The starting design is a 76-residue minibinder of two helices joined by a loop. Its target is a protein from leotiomyceta annotated as Tat pathway signal sequence, possibly a single domain of it.

Target: MNTPETSINGPSRPTDLEPAREWIAEHEIQFGGGLVYNKQGKLLREPNLNGEEWVGSPSPEMDALWDHIEAGSIILLADSEADMVRDKTTLLDGYCVTGLDVIHQVHCLNKVRKALYPEYYHPLQSNETEKLHVEHCLDYVRQAVMCNADIFPVTHTWYESAQTFGPDFRTKHTCRNFEALLQWSLFRSTEVTKAKGTGPETAQNPDFVMPGTLKGKNHKDHGEHAGHWMD

Starting design: SREEIIEKLEQTSRHFESMVRLHGKRFKEALEFAEKHGIPDKFVAARLSRLADAFEKDMEELEEIREKLLKELEEA

The predicted pose of the binder on its target:
Amino acid sequence: MNTPETSINGPSRPTDLEPAREWIAEHEIQFGGGLVYNKQGKLLREPNLNGEEWVGSPSPEMDALWDHIEAGSIILLADSEADMVRDKTTLLDGYCVTGLDVIHQVHCLNKVRKALYPEYYHPLQSNETEKLHVEHCLDYVRQAVMCNADIFPVTHTWYESAQTFGPDFRTKHTCRNFEALLQWSLFRSTEVTKAKGTGPETAQNPDFVMPGTLKGKNHKDHGEHAGHWMD
Amino acid sequence: SREEIIEKLEQTSRHFESMVRLHGKRFKEALEFAEKHGIPDKFVAARLSRLADAFEKDMEELEEIREKLLKELEEA
């Protein structure tokens, strides 16, 4: 098993997807886009360090940024890679359908962002259904944040212009390498929802979810040809 | 007003330029990742094809916005 050359302090957890564990090497990330007081004592949000606009008034460019980090949400695993999810997930042409939860979490964060701008983003569903989805997404991200439990020591800057102190959001964290995980997912990504005879809506029981529906898995099209994608 | 539509058209031009830079960055990142980690050519080709599709989709969206504004300008 080859690990990335940046693997220094990246212990895996029992719940990490095994074929993705080589991509979790940690690196330092400088956060930006925090709140500060200007010389007039006005509270402002600083630009992100690289000039990318992830929040604010919506635009197609902003949507393209978010679309990119969500694009790898559905991936395929060959049977040899699938020990952790075999018998728990849907099969497509002999491949286990899965995804890295962090990609779904950023999708959920994007849903919450869009909900701040209902005049720009017009949901295709009823307001009640959209609210249910957005609230689920908010709660899911809350759980992810609490699960990570970041104990970085936030410091406070005294702002003479505003006669107050506030958190210094220009923090330098040690993080898993999301960019590497995203690329790994993007190279394995598929459009599962376009596949015939499979889809999330055909397998759902909201009170009990069991990946025991193996449509086509035990049929003849789970042959030796199915592994070609996963070389 | 007419002036507001013209301002939006000028903003759209800046959005086109930014979108081209953004997708250029995505292609570069994919190629660098693939080279660094020895990704098989078949998967690289598939990934680049999806990147091209995403670029085309984003550019088509911007073009649709521009065409709508031009039509509004003609009617103003």
């Amino acid at each position: 098993m080859n690990t990335p050359e940046t693997s220094i302090n990246g212990p895996s957890r029992p719940t990490d997807l095994e074929p993705a564990r080589e991509w979790i090497a940690e690196h330092e990330i400088q956060f930006g886009g925090g709140l500060v007081y200007n010389k007039q004592g006005k509270l402002l949000r600083e630009p992100n360090l690289n000039g990318e606009e992830w929040v604010g008034s919506p635009s197609p460019e902003m949507d393209a940024l978010w679309d990119h980090i969500e694009a790898g949400s559905i991936i395929l695993l060959a049977d040899s890679e699938a020990d952790m999810v075999r018998d728990k997930t849907t099969l497509l042409d002999g491949y286990c359908v899965t995804g890295l939860d962090v990609i779904h979490q950023v999708h959920c964060l994007n849903k919450v962002r869009k909900a701040l701008y209902p005049e720009y983003y017009h949901p295709l569903q009823s307001n009640e259904t959209e609210k249910l989805h957005v609230e689920h997404c908010l709660d899911y991200v809350r759980q992810a944040v609490m699960c990570n439990a970041d104990i970085f020591p936030v410091t406070h800057t005294w702002y003479e212009s505003a006669q107050t102190f506030g958190p210094d959001f220009r923090t330098k964290h040690t993080c898993r390498n999301f960019e590497a995980l995203l690329q790994w997912s993007l190279f394995r990504s598929t459009e599962v929802t376009k596949a015939k005879g499979t889809g999330p809506e055909t397998a759902q029981n909201p009170d009990f979810v069991m990946p025991g529906t193996l449509k086509g898995k035990n049929h003849k099209d789970h042959g030796e040809h199915a592994g070609h994608w996963m070389d | 007003s007419r002036e507001e539509i013209i301002e939006k058209l000028e903003q759209t031009s800046r959005h086109f330029e930014s979108m081209v830079r953004l997708h250029g960055k995505r292609f570069k990142e994919a190629l660098e990742f693939a080279e660094k980690h020895g990704i098989p050519d078949k998967f690289v080709a598939a990934r680049l094809s999806r990147l091209a599709d995403a670029f085309e989709k984003d550019m088509e969206e911007l073009e649709e916005i521009r065409e709508k504004l031009l039509k509004e300008l003609e009617e103003a």

The binder's first helix lays M19 and L22 against the target's P60, A64 and L65, pairs K25 with target E52, and sets F33 among the target's W23, Q183, W184 and F187. Its second helix reaches target L186 through R47 and R50. All structures and effects here are computed, and none is confirmed by experiment. Each mutant is compared with the parent sequence, the best design so far.

Is predicted binding tighter or looser after A34F/V44I? Much looser. A34, on the first helix, rests against the target's F187, which V44 on the second only grazes. Both side chains grow and may crowd that ring, but the mutant has no reliable placement to show it.

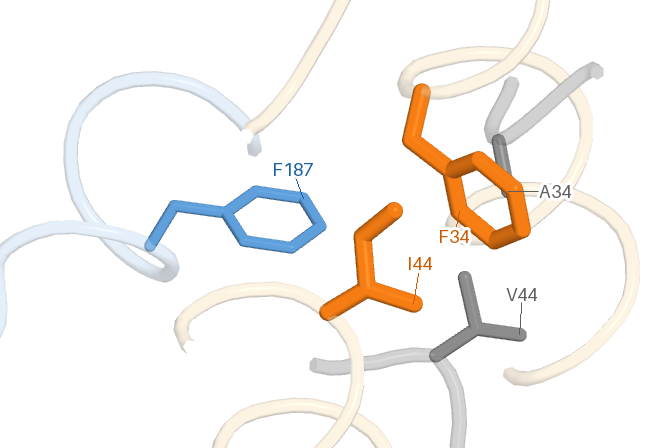
A34F/V44I beside target F187, with old side chains in gray, new ones in orange and target residues in blue. Throughout, dashed lines are the polar contacts of just the one model drawn; the text goes by what most predictions agree on, which may be fewer bonds.

Is L22I/E29Y expected to weaken or strengthen binding? Weaken it. In the first helix, I22 keeps target L65 but trades A64 for E61, while Y29 meets target E179 and the binder shifts. Isoleucine branches nearer the backbone and may fit less well than leucine, though the tyrosine could also be responsible.

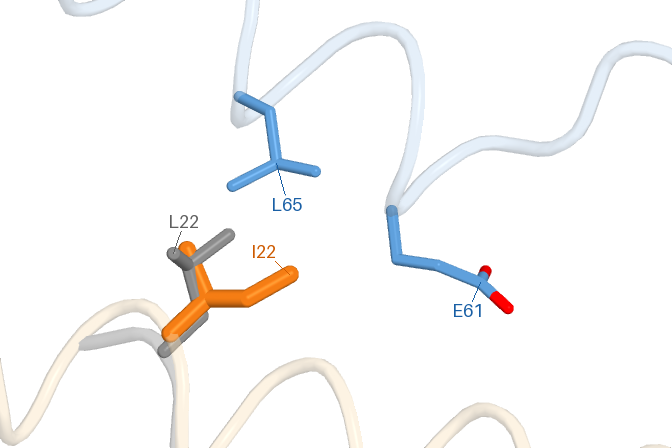
L22I near target E61 and L65, with the old binder laid onto the new pose.

Does E29I/A34E make a better, worse or equivalent binder in the model? A far worse one, with no dependable pose. E29 only skims the target's H68 and Q183, while A34 lies on target F187. A charged glutamate plausibly suits that greasy ring poorly, but the two effects cannot be separated.

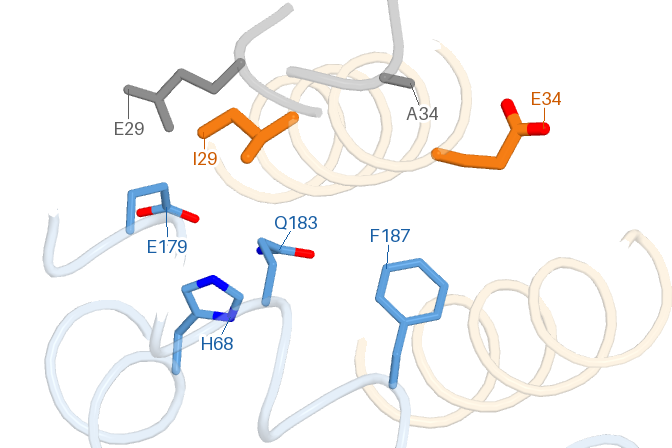
E29I/A34E with target H68, E179, Q183 and F187.

Tighter or looser predicted binding after H15N/E29H? Looser. On the first helix, N15 settles against target E61, where histidine only brushes S59 and E61. H29 keeps a faint touch on target Q183 but none on H68. These small changes do not explain the decline.

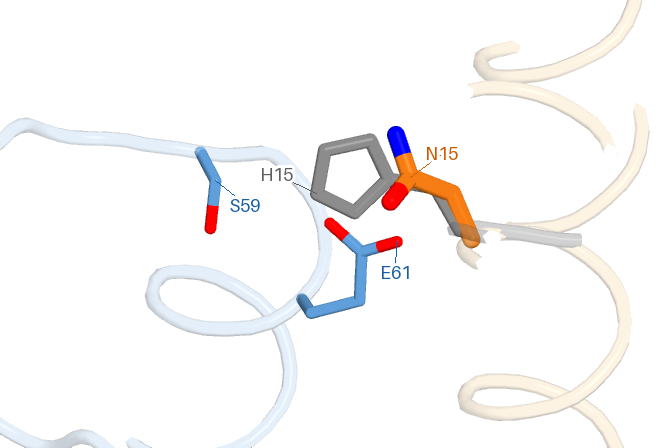
H15N beside target S59 and E61.

Does L22N/L62I weaken or strengthen modelled binding? It weakens it, and the binder's position becomes uncertain. L22 covers the target's A64 and L65, a nonpolar patch that probably offers asparagine little. L62, on the second helix, lies against target P60, and reshaping it may cost something too.

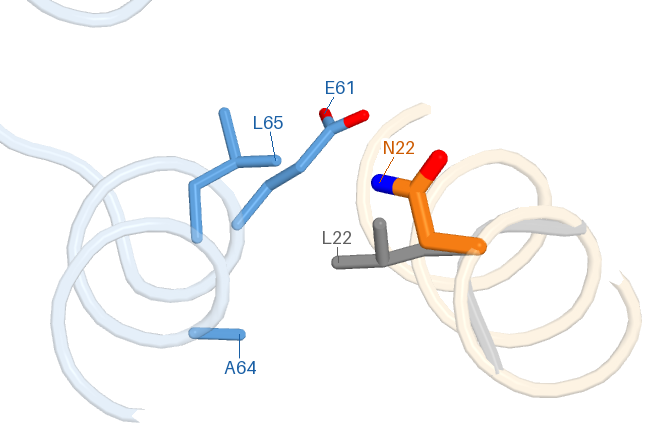
L22N near target E61, A64 and L65, laid onto the earlier design's pose.

Is A30Y/D58L predicted to be better, worse or equivalent? Far worse, and no trustworthy pose emerges. D58L removes a second-helix negative charge near target D67, which should ease repulsion. However, A30 sits at the edge of the target's Q183 and F187, where tyrosine may simply be too large.

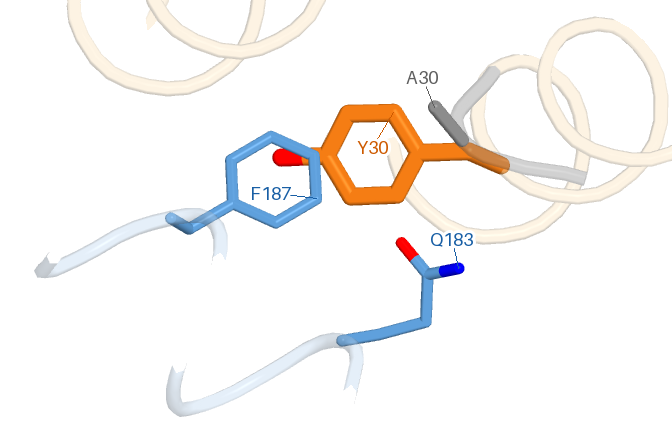
A30Y near target Q183 and F187, laid onto the earlier design's pose.

Should binding be tighter or looser after A34I/F43L? Looser, the model predicts. I34 still meets target F187, but the binder moves. On the second helix, L43 loses phenylalanine's contact with target W229 and M230 and merely skims F187. Every enlargement of A34 so far accompanies a decline, suggesting limited room, though none is tested alone.

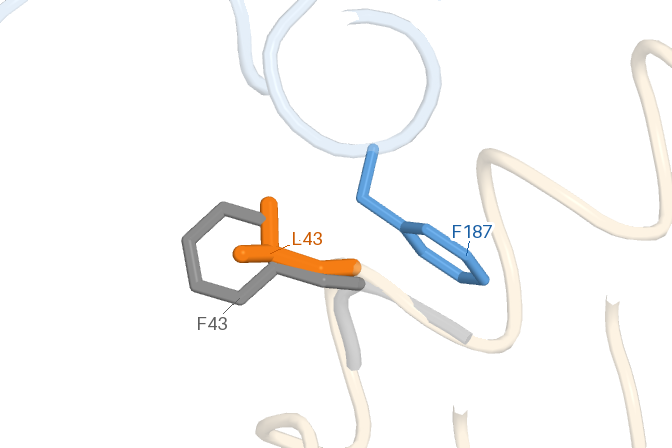
F43L beside target F187, with the old binder laid onto the new pose.

Does R26F/R50Q weaken or strengthen predicted binding? It strengthens it, and this mutant becomes the parent sequence. F26, in the first helix, lies against target H68 as arginine does, now ring against ring. Q50 exchanges a hydrogen bond to the backbone of target L186 for one to T193. Either the aromatic contact or the shorter, neutral hydrogen-bonding group could account for the gain.

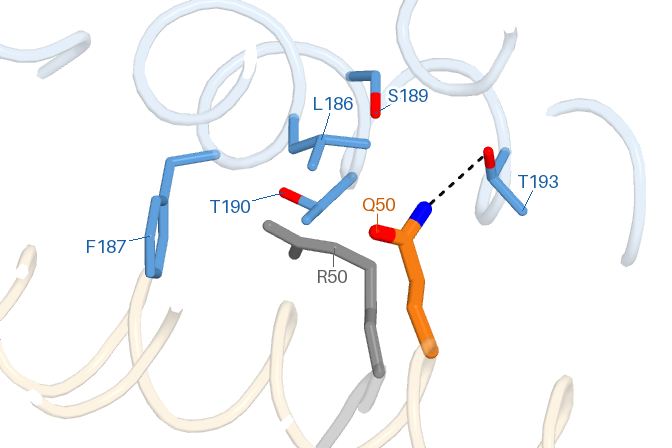
R50Q among target L186, F187, S189, T190 and T193.

Better, worse or equivalent in the model with H37I/R47K? Far worse. I37, at the end of the first helix, still touches target W23. K47 stays on target L186 and F187 and even adds a hydrogen bond to the L186 backbone. The binder shifts, but the listed contacts leave so large a drop unexplained.

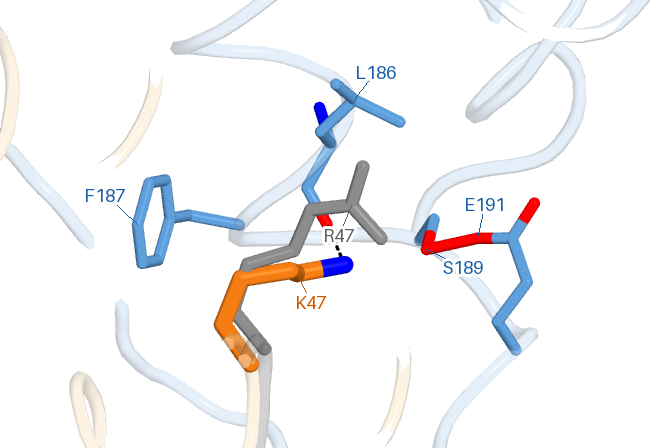
R47K near target L186, F187, S189 and E191, with the old binder laid onto the new pose.

Is binding computed to be tighter or looser after E29L/A46T? Neither, really. In this parent, E29 hydrogen-bonds to target H68 but sits near the like-charged E179. Leucine gives up both bond and repulsion and leans on E179, perhaps an even trade. T46, on the second helix, loses alanine's faint contact with target T190, while the binder's F26 gains target A64.

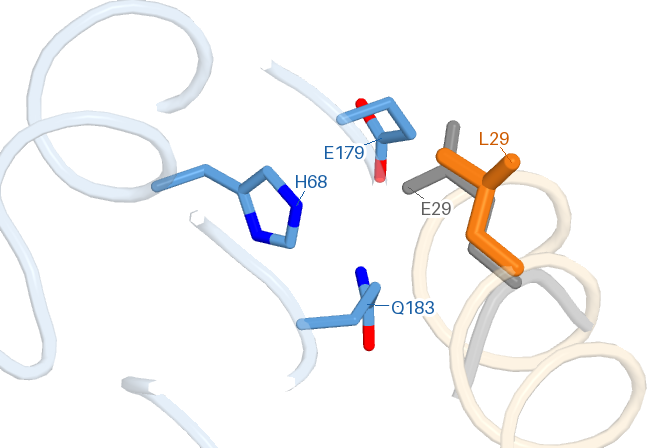
E29L with target H68, E179 and Q183.

Is F33S/I39L expected to weaken or strengthen binding? Weaken it greatly. F33 nestles among the target's W23, A180, Q183, W184, F187 and W229, and serine retains only Q183. In the loop, L39 keeps target F187 but loses W229. Emptying the largely aromatic pocket is the likeliest cause.

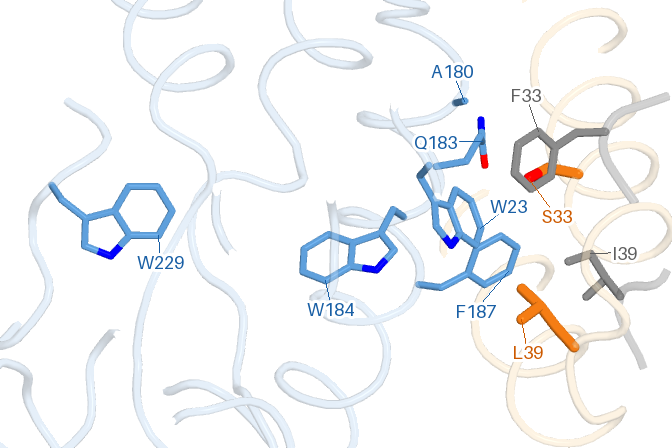
F33S/I39L with target W23, A180, Q183, W184, F187 and W229.

How does the model rate S18Y/A46F: better, worse or equivalent? About equivalent. Y18, on the first helix, keeps target E61 and reaches E53, hydrogen-bonding to its backbone. F46 finds target V192. As the binder shifts, its own E61 meets target P60 and its E29 leaves target E179. The added contacts bring no clear benefit.

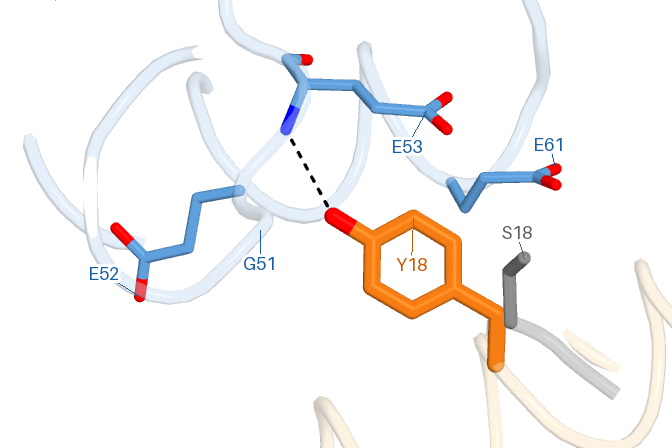
S18Y near target G51, E52, E53 and E61.

Tighter or looser predicted binding after H15F/F26L? Looser. H15 now hydrogen-bonds to target E61, which phenylalanine cannot do. F15 lies on target S59 and P60 instead, and the binder's S18 takes up a bond to E61. L26 still touches target H68, but without a ring. Either loss could matter.

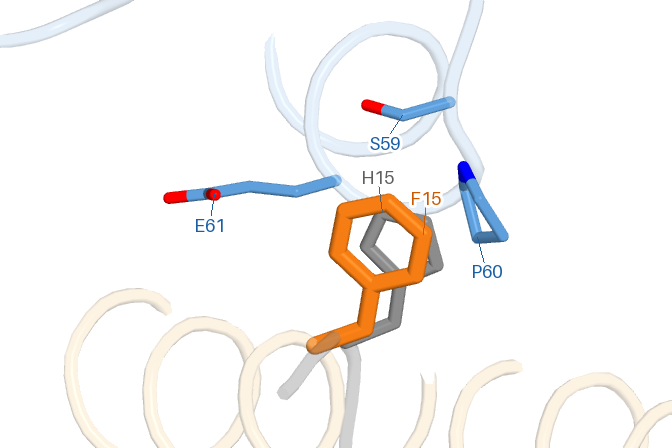
H15F beside target S59, P60 and E61.

Does F26Y/I65A weaken or strengthen modelled binding? Neither; it holds about steady. Tyrosine keeps a ring against target H68, and A65 forgoes only the second helix's light touch on target P60. The binder's S18 also slips off target E61, and its F33 off A180, at little apparent cost.

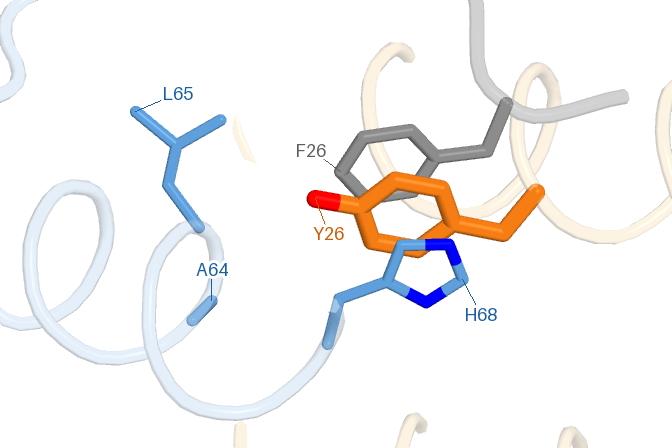
F26Y with target A64, L65 and H68.

Is R47I/Q50L a better, worse or equivalent binder by prediction? A worse one. I47 keeps target L186 and F187, while L50 rests on E191 and cannot hydrogen-bond to T193. The binder's E29 and E61 gain contact with target E179 and P60 respectively, without making up the difference. This stretch of the target may prefer polar partners.

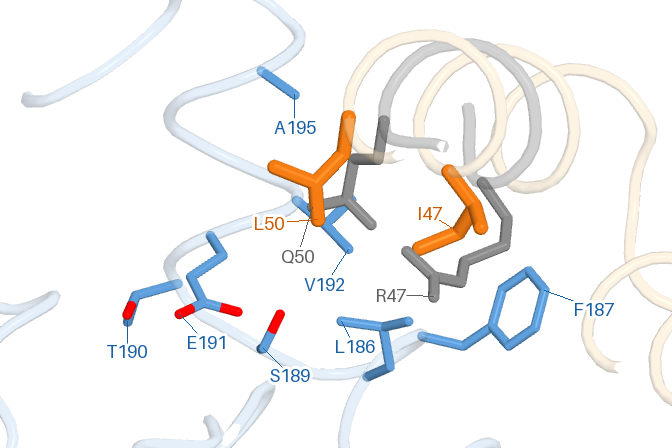
R47I/Q50L along target L186, F187, T190 and E191.

Is binding expected to be tighter or looser after S18K/F43L? Tighter, and this becomes the new parent sequence. K18 stays against target E61 and adds a salt bridge to E53, a natural match for this acidic region. F43 only grazes target F187 in the outgoing parent, and leucine similarly brushes F187 and T190. The salt bridge is the more plausible source of the gain, although it is not isolated.

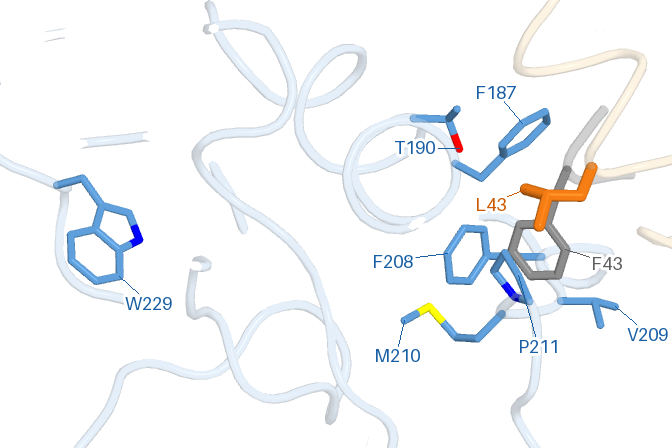
F43L with target F187, T190 and W229 among the surrounding residues.

Does H15N/F33V weaken or strengthen predicted binding? It weakens it sharply. N15 loses contact with target P60 and the hydrogen bond to E61. V33 keeps target W23, Q183 and F187 but no longer reaches A180 or W184, suggesting that a small hydrophobic group cannot fill the pocket. The binder shifts and its A30 leaves target F187, while its E29 bonds to target H68 and its E61 meets target P60.

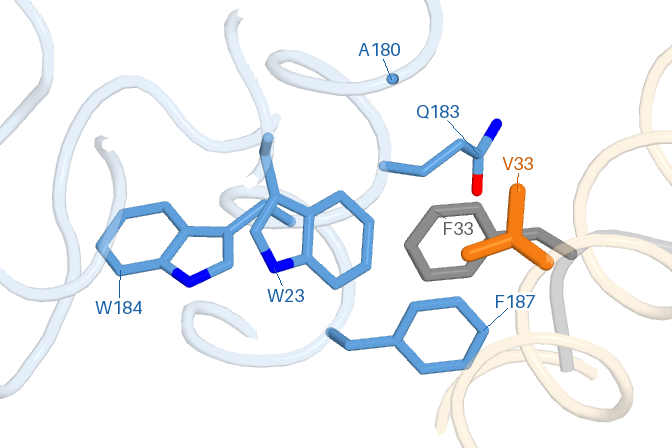
F33V among target W23, A180, Q183, W184 and F187.

Better, worse or equivalent in the model with I6L/L31I? Roughly equivalent. Neither first-helix position touches the target consistently, before or after. The pose moves, but swapping these similar side chains makes little predicted difference.

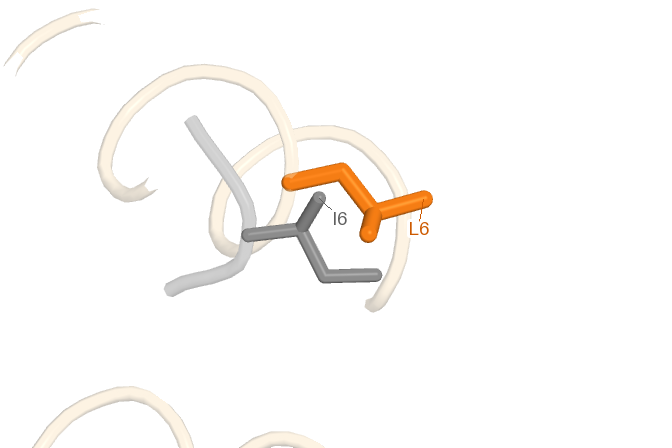
I6L, with no target residue close enough to be drawn.

The best design overall carries R26F/R50Q and S18K/F43L. It is predicted to bind far better than the start, with a confidently modelled interface.

Final design: SREEIIEKLEQTSRHFEKMVRLHGKFFKEALEFAEKHGIPDKLVAARLSQLADAFEKDMEELEEIREKLLKELEEA

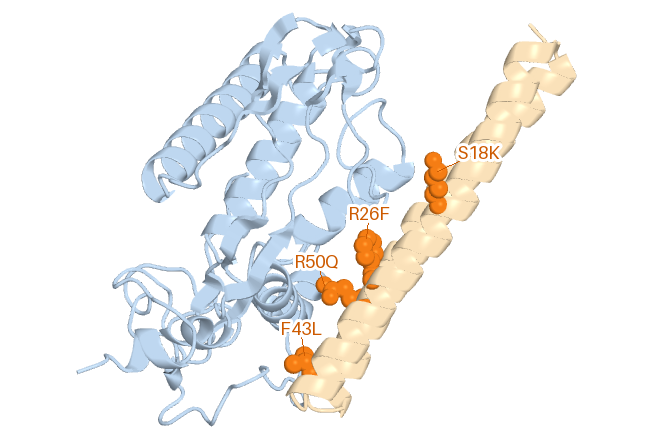
The final complex, with the target in pale blue, the binder in pale orange and side chains that differ from the start as orange spheres.

The predictions favor a large aromatic at binder position 33, filling the pocket formed by the target's W23, A180, Q183, W184 and F187. Around target F187, they favor small alanines at 30 and 34, with I39 and R47 retained, and H37 beside target W23. The target's P60, A64 and L65 suit the binder's nonpolar M19, L22 and L62, while target H68 accepts phenylalanine or tyrosine at 26.

The polar margins appear to want matching partners: lysines at 18 and 25 for target E53 and E52, histidine at 15 for target E61, and glutamine at 50 for target T193. Because substitutions come in pairs, each preference is an inference. On that evidence, avoid shrinking F33, adding bulk or charge at 34, enlarging A30, making 22 polar, or making 47 and 50 both hydrophobic.